# Working out what a nanobody needs to hold a flavodoxin-like protein

The target is a bacterial flavodoxin-like domain-containing protein.

Target sequence: MKTAVIYYSRTGHSKRIAQAIGESLGVEPMNIKQKPKLSDVDLLFVVGGIYGGKSSPDLQSYMINVKNDQVNKAALVTSCMSKNTKQNEIRIVMKLNGIDVAEEEFICQGNFLFFGKGHPSDEDVNNAVAFANRMLAKQSMS

Starting nanobody, numbered sequentially along the chain: QVQLQESGGGLVQAGGSLRLSCAASGNIYSLRYMGWYRQAPGKEREFVAAITRGGNTEYADSVKGRFTISRDNAKNTVYLQMNSLKPEDTAVYYCASMLGQYWGQGTQVTVSS

Folding the sequences together gives this model.
């Protein structure tokens, strides 16, 4: 089982989550700005934020070029300040490219203490790691 | 460079059908992904459906089972068959390529109750 973690982070929130998932899974998270090459990935975690209601154009552009011969399955991990936003554009691109995208998506619950200071919280990060381990367990049973 | 021209919009009663067409011109890279988005008054533009040159499709949950996207690669034309229309489908429908890098001018679809 080969896992990978990629992220795009504007404010550092997605990077913090990606780092925690990577530590738990024993893999180095990769910043999509470095244009990492993916090969033979069984399960890819895509950690991204929502900016102006959308995934970043940079992440969308990167994902257009990721095909199902590079990545078998993906799971989305969303860092956002709003409870009703998902990486919908990323999901569409990956599915059009033939990648099996998990229906369950992790979304930060948010923390409004001190006007969003301290987000993502330790609880958000721990829940993201728990999500990643659940997705890994599901993929290993296939 | 990329030109997208929609047609087929109009007024229809709830439960009715419409077929939208989009005539496209551009290079094969610019037309790899073709699709439809819509924008209702006071709302953000939202994804409806997309199709690749190879025929892979994706739909918004709100239109699955009612709308069908197709394309004719020889004519560079993309179609949206809209069945079982509801008042909430009322919007300006935009043809798009490359998931919104290029846009048409839009065509109005109005579904009356």
């Amino acid at each position: 089982m080969k896992t990978a973690v990629i992220y795009y982070s504007r404010t550092g929130h997605s990077k913090r989550i990606a780092q925690a998932i990577g530590e738990s899974l024993g893999v180095e998270p990769m910043n999509i700005k470095q244009k990492p090459k993916l090969s033979d990935v069984d399960l890819l975690f895509v950690v991204g934020g929502i900016y102006g209601g959308k995934s970043s154009p940079d992440l969308q552009s990167y994902m257009i070029n990721v095909k199902n011969d590079q990545v078998n399955k993906a799971a989305l991990v969303t860092s956002c300040m709003s409870k009703n936003t998902k990486q919908n554009e990323i999901r569409i691109v990956m599915k059009l490219n033939g990648i099996d995208v998990a229906e369950e998506e992790f979304i930060c619950q948010g923390n409004f203490l001190f006007f969003g200071k301290g987000h993502p919280s330790d609880e958000d990060v721990n829940n993201a790691v728990a999500f990643a381990n659940r997705m890994l367990a599901k993929q290993s049973m296939s | 460079q990329v030109q997208l021209q929609e047609s087929g919009g109009g007024l229809v009663q709830a439960g009715g059908s419409l077929r939208l067409s989009c005539a496209a011109s551009g290079n094969i890279y610019s037309l790899r992904y073709m699709g439809w988005y819509r924008q209702a008054p006071g709302k953000e533009r939202e994804f409806v459906a997309a199709i690749t040159r190879g025929g892979n499709t994706e739909y918004a949950d709100s239109v699955k089972g009612r709308f069908t996207i197709s394309r004719d690669n020889a004519k560079n034309t993309v179609y949206l068959q809209m069945n079982s229309l509801k008042p909430e489908d009322t919007a300006v429908y935009y043809c798009a390529s490359m998931l919104g890098q290029y846009w048409g001018q839009g065509t109005q679809v109005t579904v009356s109750s």

Every structure and outcome described here is a computed prediction, and none has been measured in an experiment.

## Round 1: L99P

This edit replaced L99, in the binder's CDR3, with proline. In the parent, the leucine side chain rested against the target's V93, a helix residue.

The swap was predicted to be harmless: computed binding stayed about level, so the parent kept L99.

In the new model, P99 left V93 and sat against the target's Q60 and I64 instead, while the neighboring binder residue M98 picked up a contact with I92. A likely reading is that one modest greasy contact was exchanged for others of similar worth.

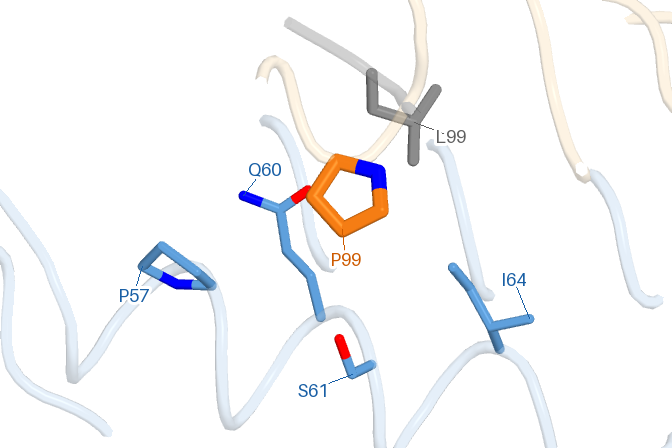
The L99P edit in close-up, with the old side chain in gray, the new one in orange and the target's P57, Q60, S61 and I64 in blue. Each close-up shows one of several predicted models, with close polar atoms joined by dashes; the description keeps to bonds found in a majority of the models.

## Round 2: E58N

E58 is in the binder's CDR2. In the parent, it lay along the target's K95 and L96 and formed a salt bridge with K95. The edit put asparagine there.

Computed binding went down by a large margin, and the parent was kept.

The model no longer settled on a placement it trusted, so there are no new contacts to interpret. Asparagine is polar but uncharged, so the probable cause is the loss of the negative charge that had paired with K95.

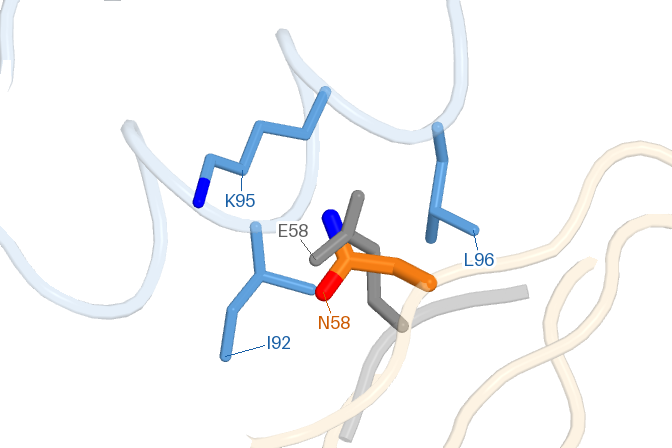
The E58N edit in close-up, with the target's I92, K95 and L96.

## Round 3: E58D

The same CDR2 position was edited again, this time to aspartate. The parent still had E58, with its salt bridge to the target's K95 and its contact with L96.

This edit was also computed to be strongly unfavorable, and the parent did not change.

Again there was no trustworthy placement of the binder from which to read contacts. Aspartate carries the same charge as glutamate on a shorter side chain, so reach probably matters here as well as charge.

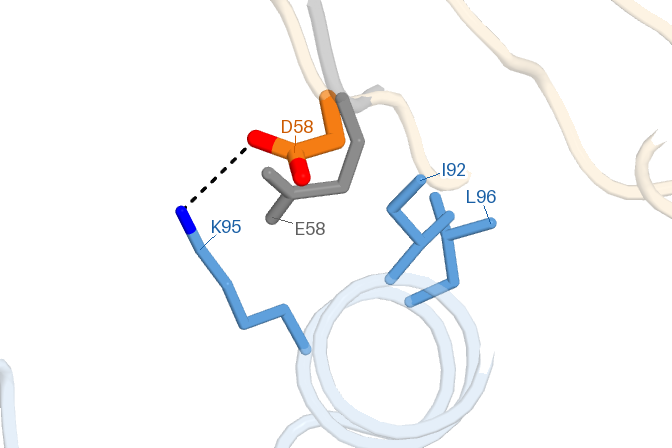
The E58D edit in close-up, with the target's I92, K95 and L96.

## Round 4: Y33A and L99R

Two edits were made together. Y33, in CDR1, packed against the target's I64 and L96 and hydrogen-bonded to N97; it became alanine. L99, in CDR3, touched V93; it became arginine.

The pair came out far behind in the prediction, so the parent kept both Y33 and L99.

No reliable pose remained to show what A33 or R99 might touch. Alanine is too small to replace tyrosine's contacts, and arginine brings a charge to a spot where leucine had met a greasy residue. Either could have done the damage, and this round cannot separate them.

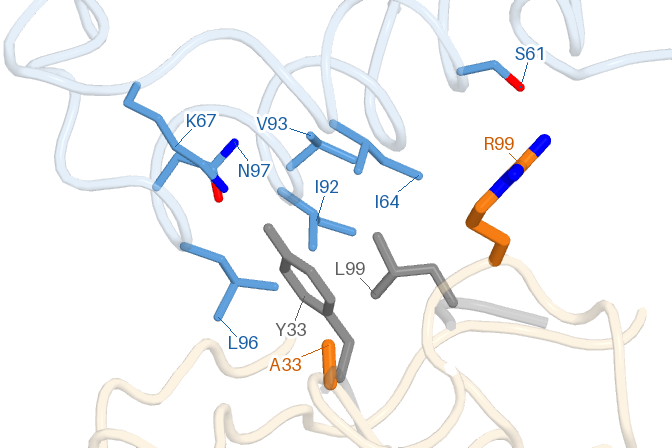
The Y33A and L99R edits in close-up, with the target's S61, I64, K67, I92, V93, L96 and N97.

## Round 5: E58R and L99K

This was another double edit. In CDR2, E58, the salt-bridge partner of the target's K95, became arginine. In CDR3, L99, which rested on V93, became lysine.

The combination was predicted to be very harmful, and the parent was retained.

The interface could not be modelled with confidence, so the fate of each contact is unknown. The plainest suspect is R58, which would set a positive charge near the positive K95, but K99 changed at the same time and may share the blame.

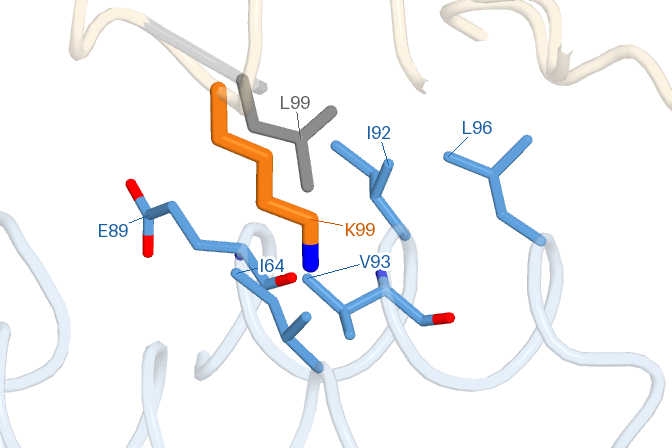
The L99K edit in close-up, with the target's I64, E89, I92, V93 and L96.

## Round 6: Y33N

Here Y33 in CDR1 was edited alone, to asparagine. The parent's tyrosine packed on the target's I64 and L96 and hydrogen-bonded to N97.

Computed binding fell a long way, and the parent kept its tyrosine.

The prediction offered no dependable pose, so no contacts can be listed for N33. Asparagine can still form hydrogen bonds, but it is small and lacks an aromatic ring, which suggests that the bulk of the tyrosine was doing needed work against I64 and L96.

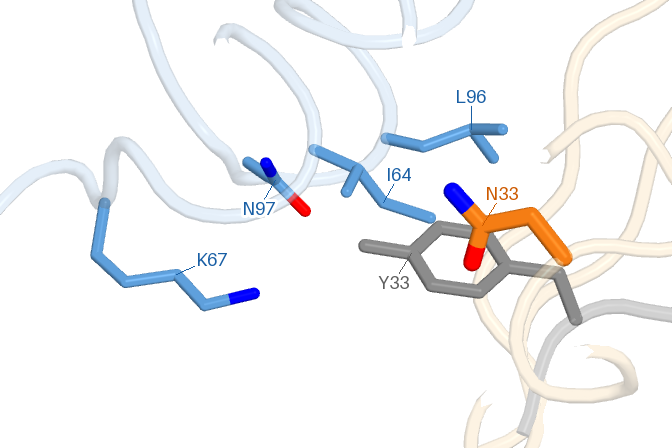
The Y33N edit in close-up, with the target's I64, K67, L96 and N97.

## Round 7: E58W

This edit put tryptophan at CDR2 position 58, where the parent's E58 lay against K95 and L96 of the target and paired its charge with K95.

Tryptophan there was computed to be highly unfavorable, and the parent stayed as it was.

Once more the model gave no firm placement. Tryptophan offers plenty of surface for L96 but no negative charge for K95, and its size may also have been hard to fit.

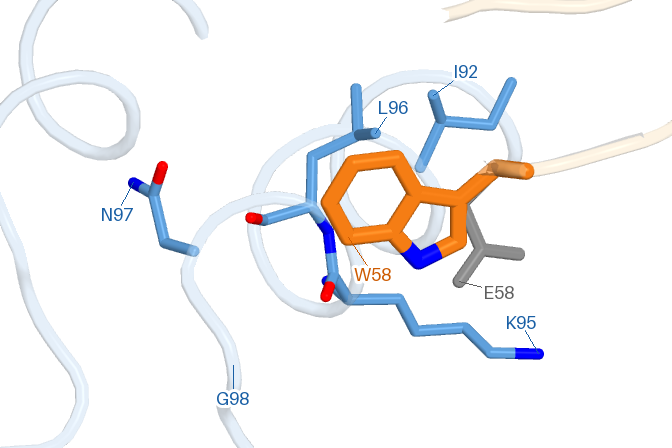
The E58W edit in close-up, with the target's I92, K95, L96, N97 and G98.

## Round 8: L99P and G100L

Two neighboring CDR3 residues were edited together. L99, which touched the target's V93, became proline, as in round 1. G100, which had no steady contact with the target, became leucine.

The pair came out far ahead in the prediction and became the new parent, carrying P99 and L100.

P99 now sat against the target's P57, Q60, S61 and I64. The L100 side chain rested on E89, while its backbone hydrogen-bonded to K54 and Q60. In CDR1, R32 gained packing on I64, and Y33 gained a hydrogen bond to K67 and packing on N97. L99P alone had made little difference, so the gain seems to depend on L100, probably through the wider contact it accompanied. G100L was not tried alone, so whether it needs P99 is unknown.

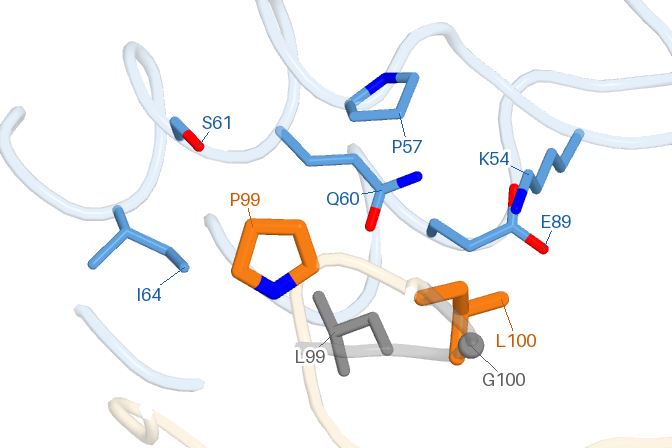
The L99P and G100L edits in close-up, with the target's K54, P57, Q60, S61, I64 and E89.

## Round 9: M98F

M98, also in CDR3, packed on the target's I92 in the new parent. The edit made it phenylalanine.

Computed binding went up, by a plain rather than a dramatic amount, and F98 was carried into the parent.

F98 packed on the same residue, I92, so the list of contacts does not explain the gain by itself. An aromatic ring may simply suit this greasy neighbor better than methionine's flexible chain.

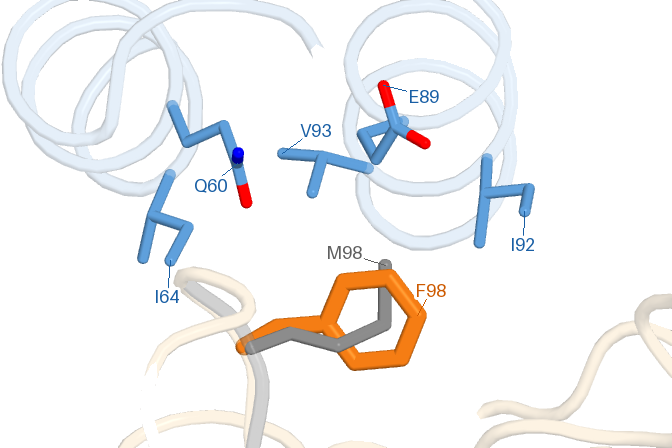
The M98F edit in close-up, with the target's Q60, I64, E89, I92 and V93.

## Round 10: P99F and L100G

This round edited both of the CDR3 residues brought in by round 8. P99, which lay against P57, Q60, S61 and I64, became phenylalanine. L100, which rested on E89 and made backbone hydrogen bonds to K54 and Q60, went back to glycine.

The double edit was predicted to be severely harmful, and the parent kept P99 and L100.

The binder's position could not be modelled with confidence. Glycine removes the leucine side chain and phenylalanine adds bulk at 99; either change might be responsible, or both.

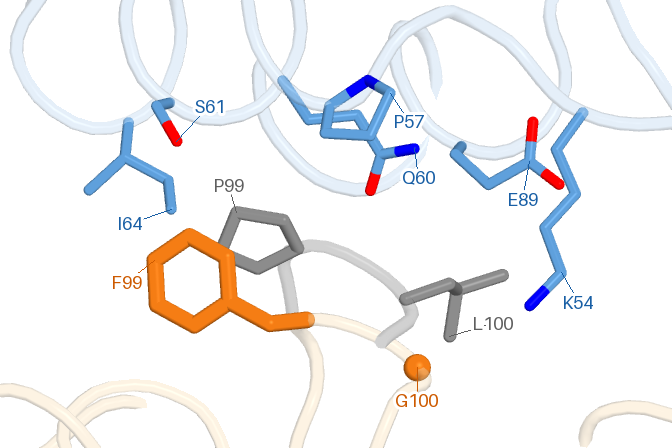
The P99F and L100G edits in close-up, with the target's K54, P57, Q60, S61, I64 and E89.

## Round 11: R32T

R32 is in CDR1. In the parent, it packed on the target's I64 and hydrogen-bonded to N65. The edit shortened it to threonine.

The change was predicted to be essentially neutral, and the parent retained R32.

T32 made only marginal contact with I64, and the hydrogen bond to N65 was gone, as was the one from L100's backbone to K54. That so much could go at so little cost suggests that R32's contacts contribute little overall, perhaps because its positive charge gains nothing near the target's K67.

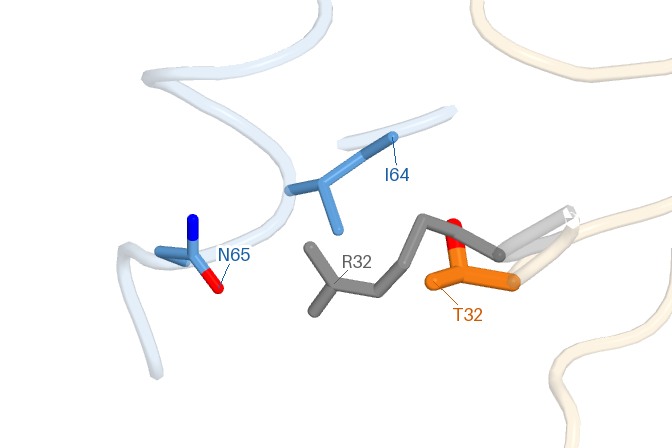
The R32T edit in close-up, with the target's I64 and N65.

## Round 12: Y33L

Y33 in CDR1 now packed on the target's I64, L96 and N97 and hydrogen-bonded to K67 and N97. The edit replaced it with leucine.

Leucine came out behind in the prediction, clearly though not drastically, so Y33 stayed in the parent.

L33 still packed on L96 and newly touched V93, and F98 also reached V93. However, R32 lost its packing on I64, and P99 lost S61 and I64. Leucine is greasy enough to keep some packing, but it cannot form tyrosine's side-chain hydrogen bonds, which probably accounts for part of the drop.

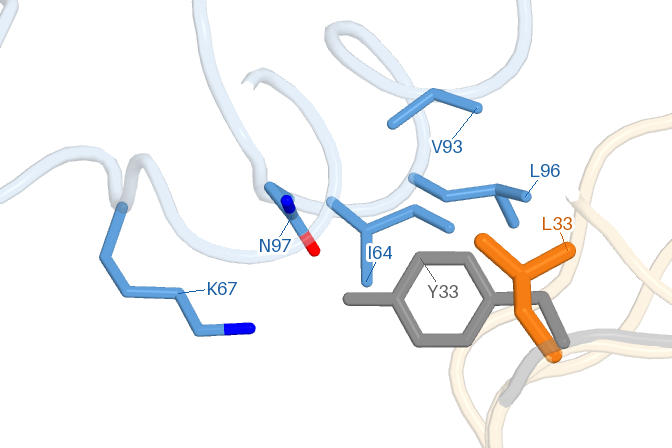
The Y33L edit in close-up, with the target's I64, K67, V93, L96 and N97.

## Round 13: R32S and P99F

One edit turned R32, which packed on I64 and hydrogen-bonded to N65, into serine. The other turned P99, which lay against P57, Q60, S61 and I64, into phenylalanine.

Together they sent computed binding down steeply, and the parent was unchanged.

Neither S32 nor F99 held a steady contact with the target, and L100 lost its backbone hydrogen bonds to K54 and Q60. The bulkier F99 may have disturbed this part of CDR3, but the round does not isolate it from R32S.

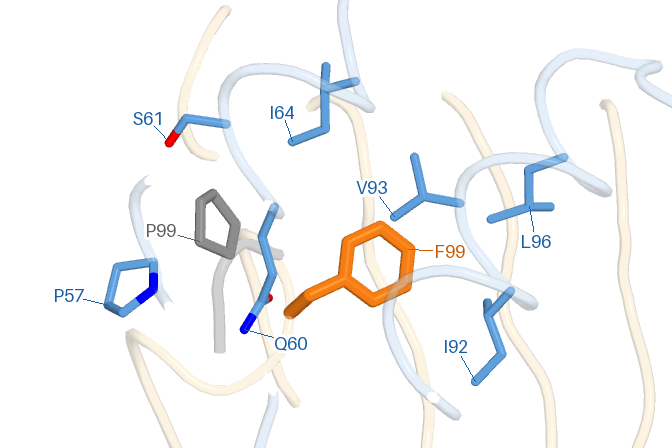
The P99F edit in close-up, with the target's P57, Q60, S61, I64, I92, V93 and L96.

## Round 14: T52F

T52, in CDR2, packed on the target's L96. The edit made it phenylalanine.

This was computed to be very unfavorable, and the parent kept T52.

No trusted pose came back, so F52's surroundings are unknown. Phenylalanine is much larger than threonine, and the likely problem is a lack of room beside L96.

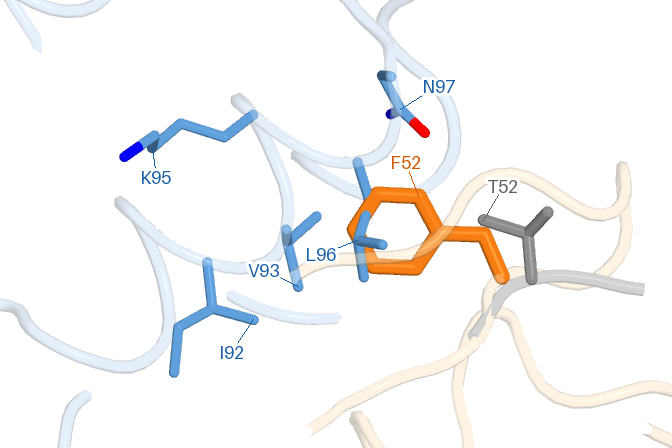
The T52F edit in close-up, with the target's I92, V93, K95, L96 and N97.

## Round 15: P99F and Q101D

Both edits were in CDR3. P99, in contact with P57, Q60, S61 and I64, became phenylalanine. Q101, which made only slight contact with K54 and P57, became aspartate.

The pair was predicted to be greatly harmful, and the parent stood.

D101 did form a salt bridge with the target's K54, as opposite charges would suggest. But F99 kept only Q60 and I64, R32 lost its hydrogen bond to N65, and L100 lost its backbone bonds to K54 and Q60. The new charge pair evidently did not make up for the rest, though the share owed to each edit is unresolved.

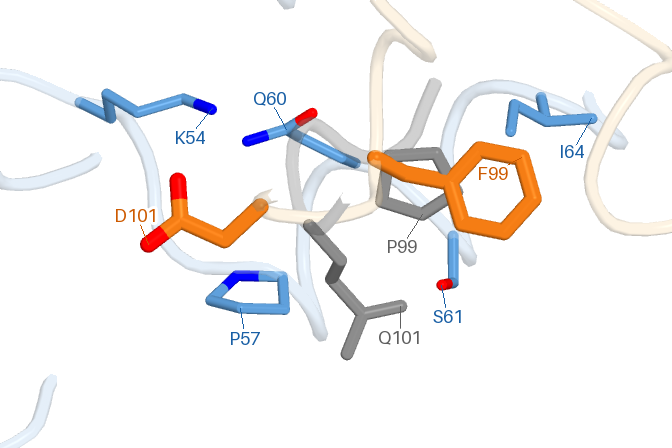
The P99F and Q101D edits in close-up, with the target's K54, P57, Q60, S61 and I64.

## The best design

The best design overall was the parent formed in round 9. It differs from the start by M98F, L99P and G100L, and its computed binding is far ahead of the starting nanobody's.

Final nanobody sequence: QVQLQESGGGLVQAGGSLRLSCAASGNIYSLRYMGWYRQAPGKEREFVAAITRGGNTEYADSVKGRFTISRDNAKNTVYLQMNSLKPEDTAVYYCASFPLQYWGQGTQVTVSS

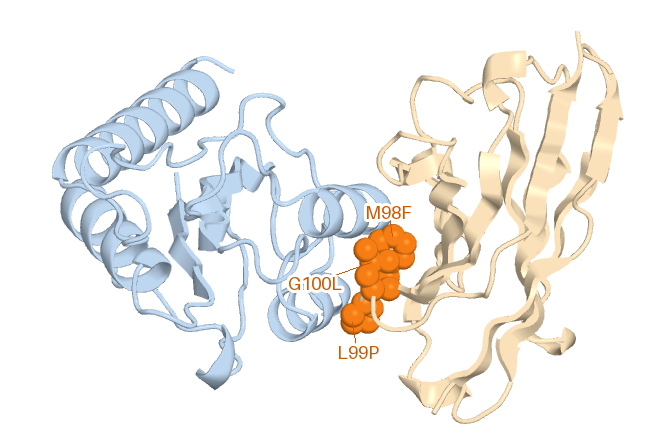
The whole final complex, with the target in pale blue, the binder in pale orange and the side chains that differ from the start shown as orange spheres.

## What this target wants from a binder

The predictions favor a negative charge with glutamate's reach at position 58, facing the target's K95. Asparagine, aspartate and tryptophan each failed there alone, and arginine failed alongside another edit.

At 33, they favor tyrosine, which combines bulk with hydrogen bonding near I64, K67, L96 and N97. Leucine was a partial substitute and asparagine a poor one; alanine was tried only in a losing pair. At 52, small threonine is preferred to phenylalanine beside L96.

In CDR3, the favored run is F98 on I92, P99 against P57, Q60, S61 and I64, and L100 by E89. Phenylalanine at 99 is best avoided, since it lost badly every time, though always with a second edit. Positive charge at 99 looks risky for the same reason, with the same doubt. A new salt bridge to K54 did not rescue a design that had lost other contacts.

Position 32 seems tolerant, at least of threonine. F47, which packs on I92, and N56, whose side chain hydrogen-bonds to the backbone of L96, also belong to the predicted interface, but neither was edited, so their importance remains untested.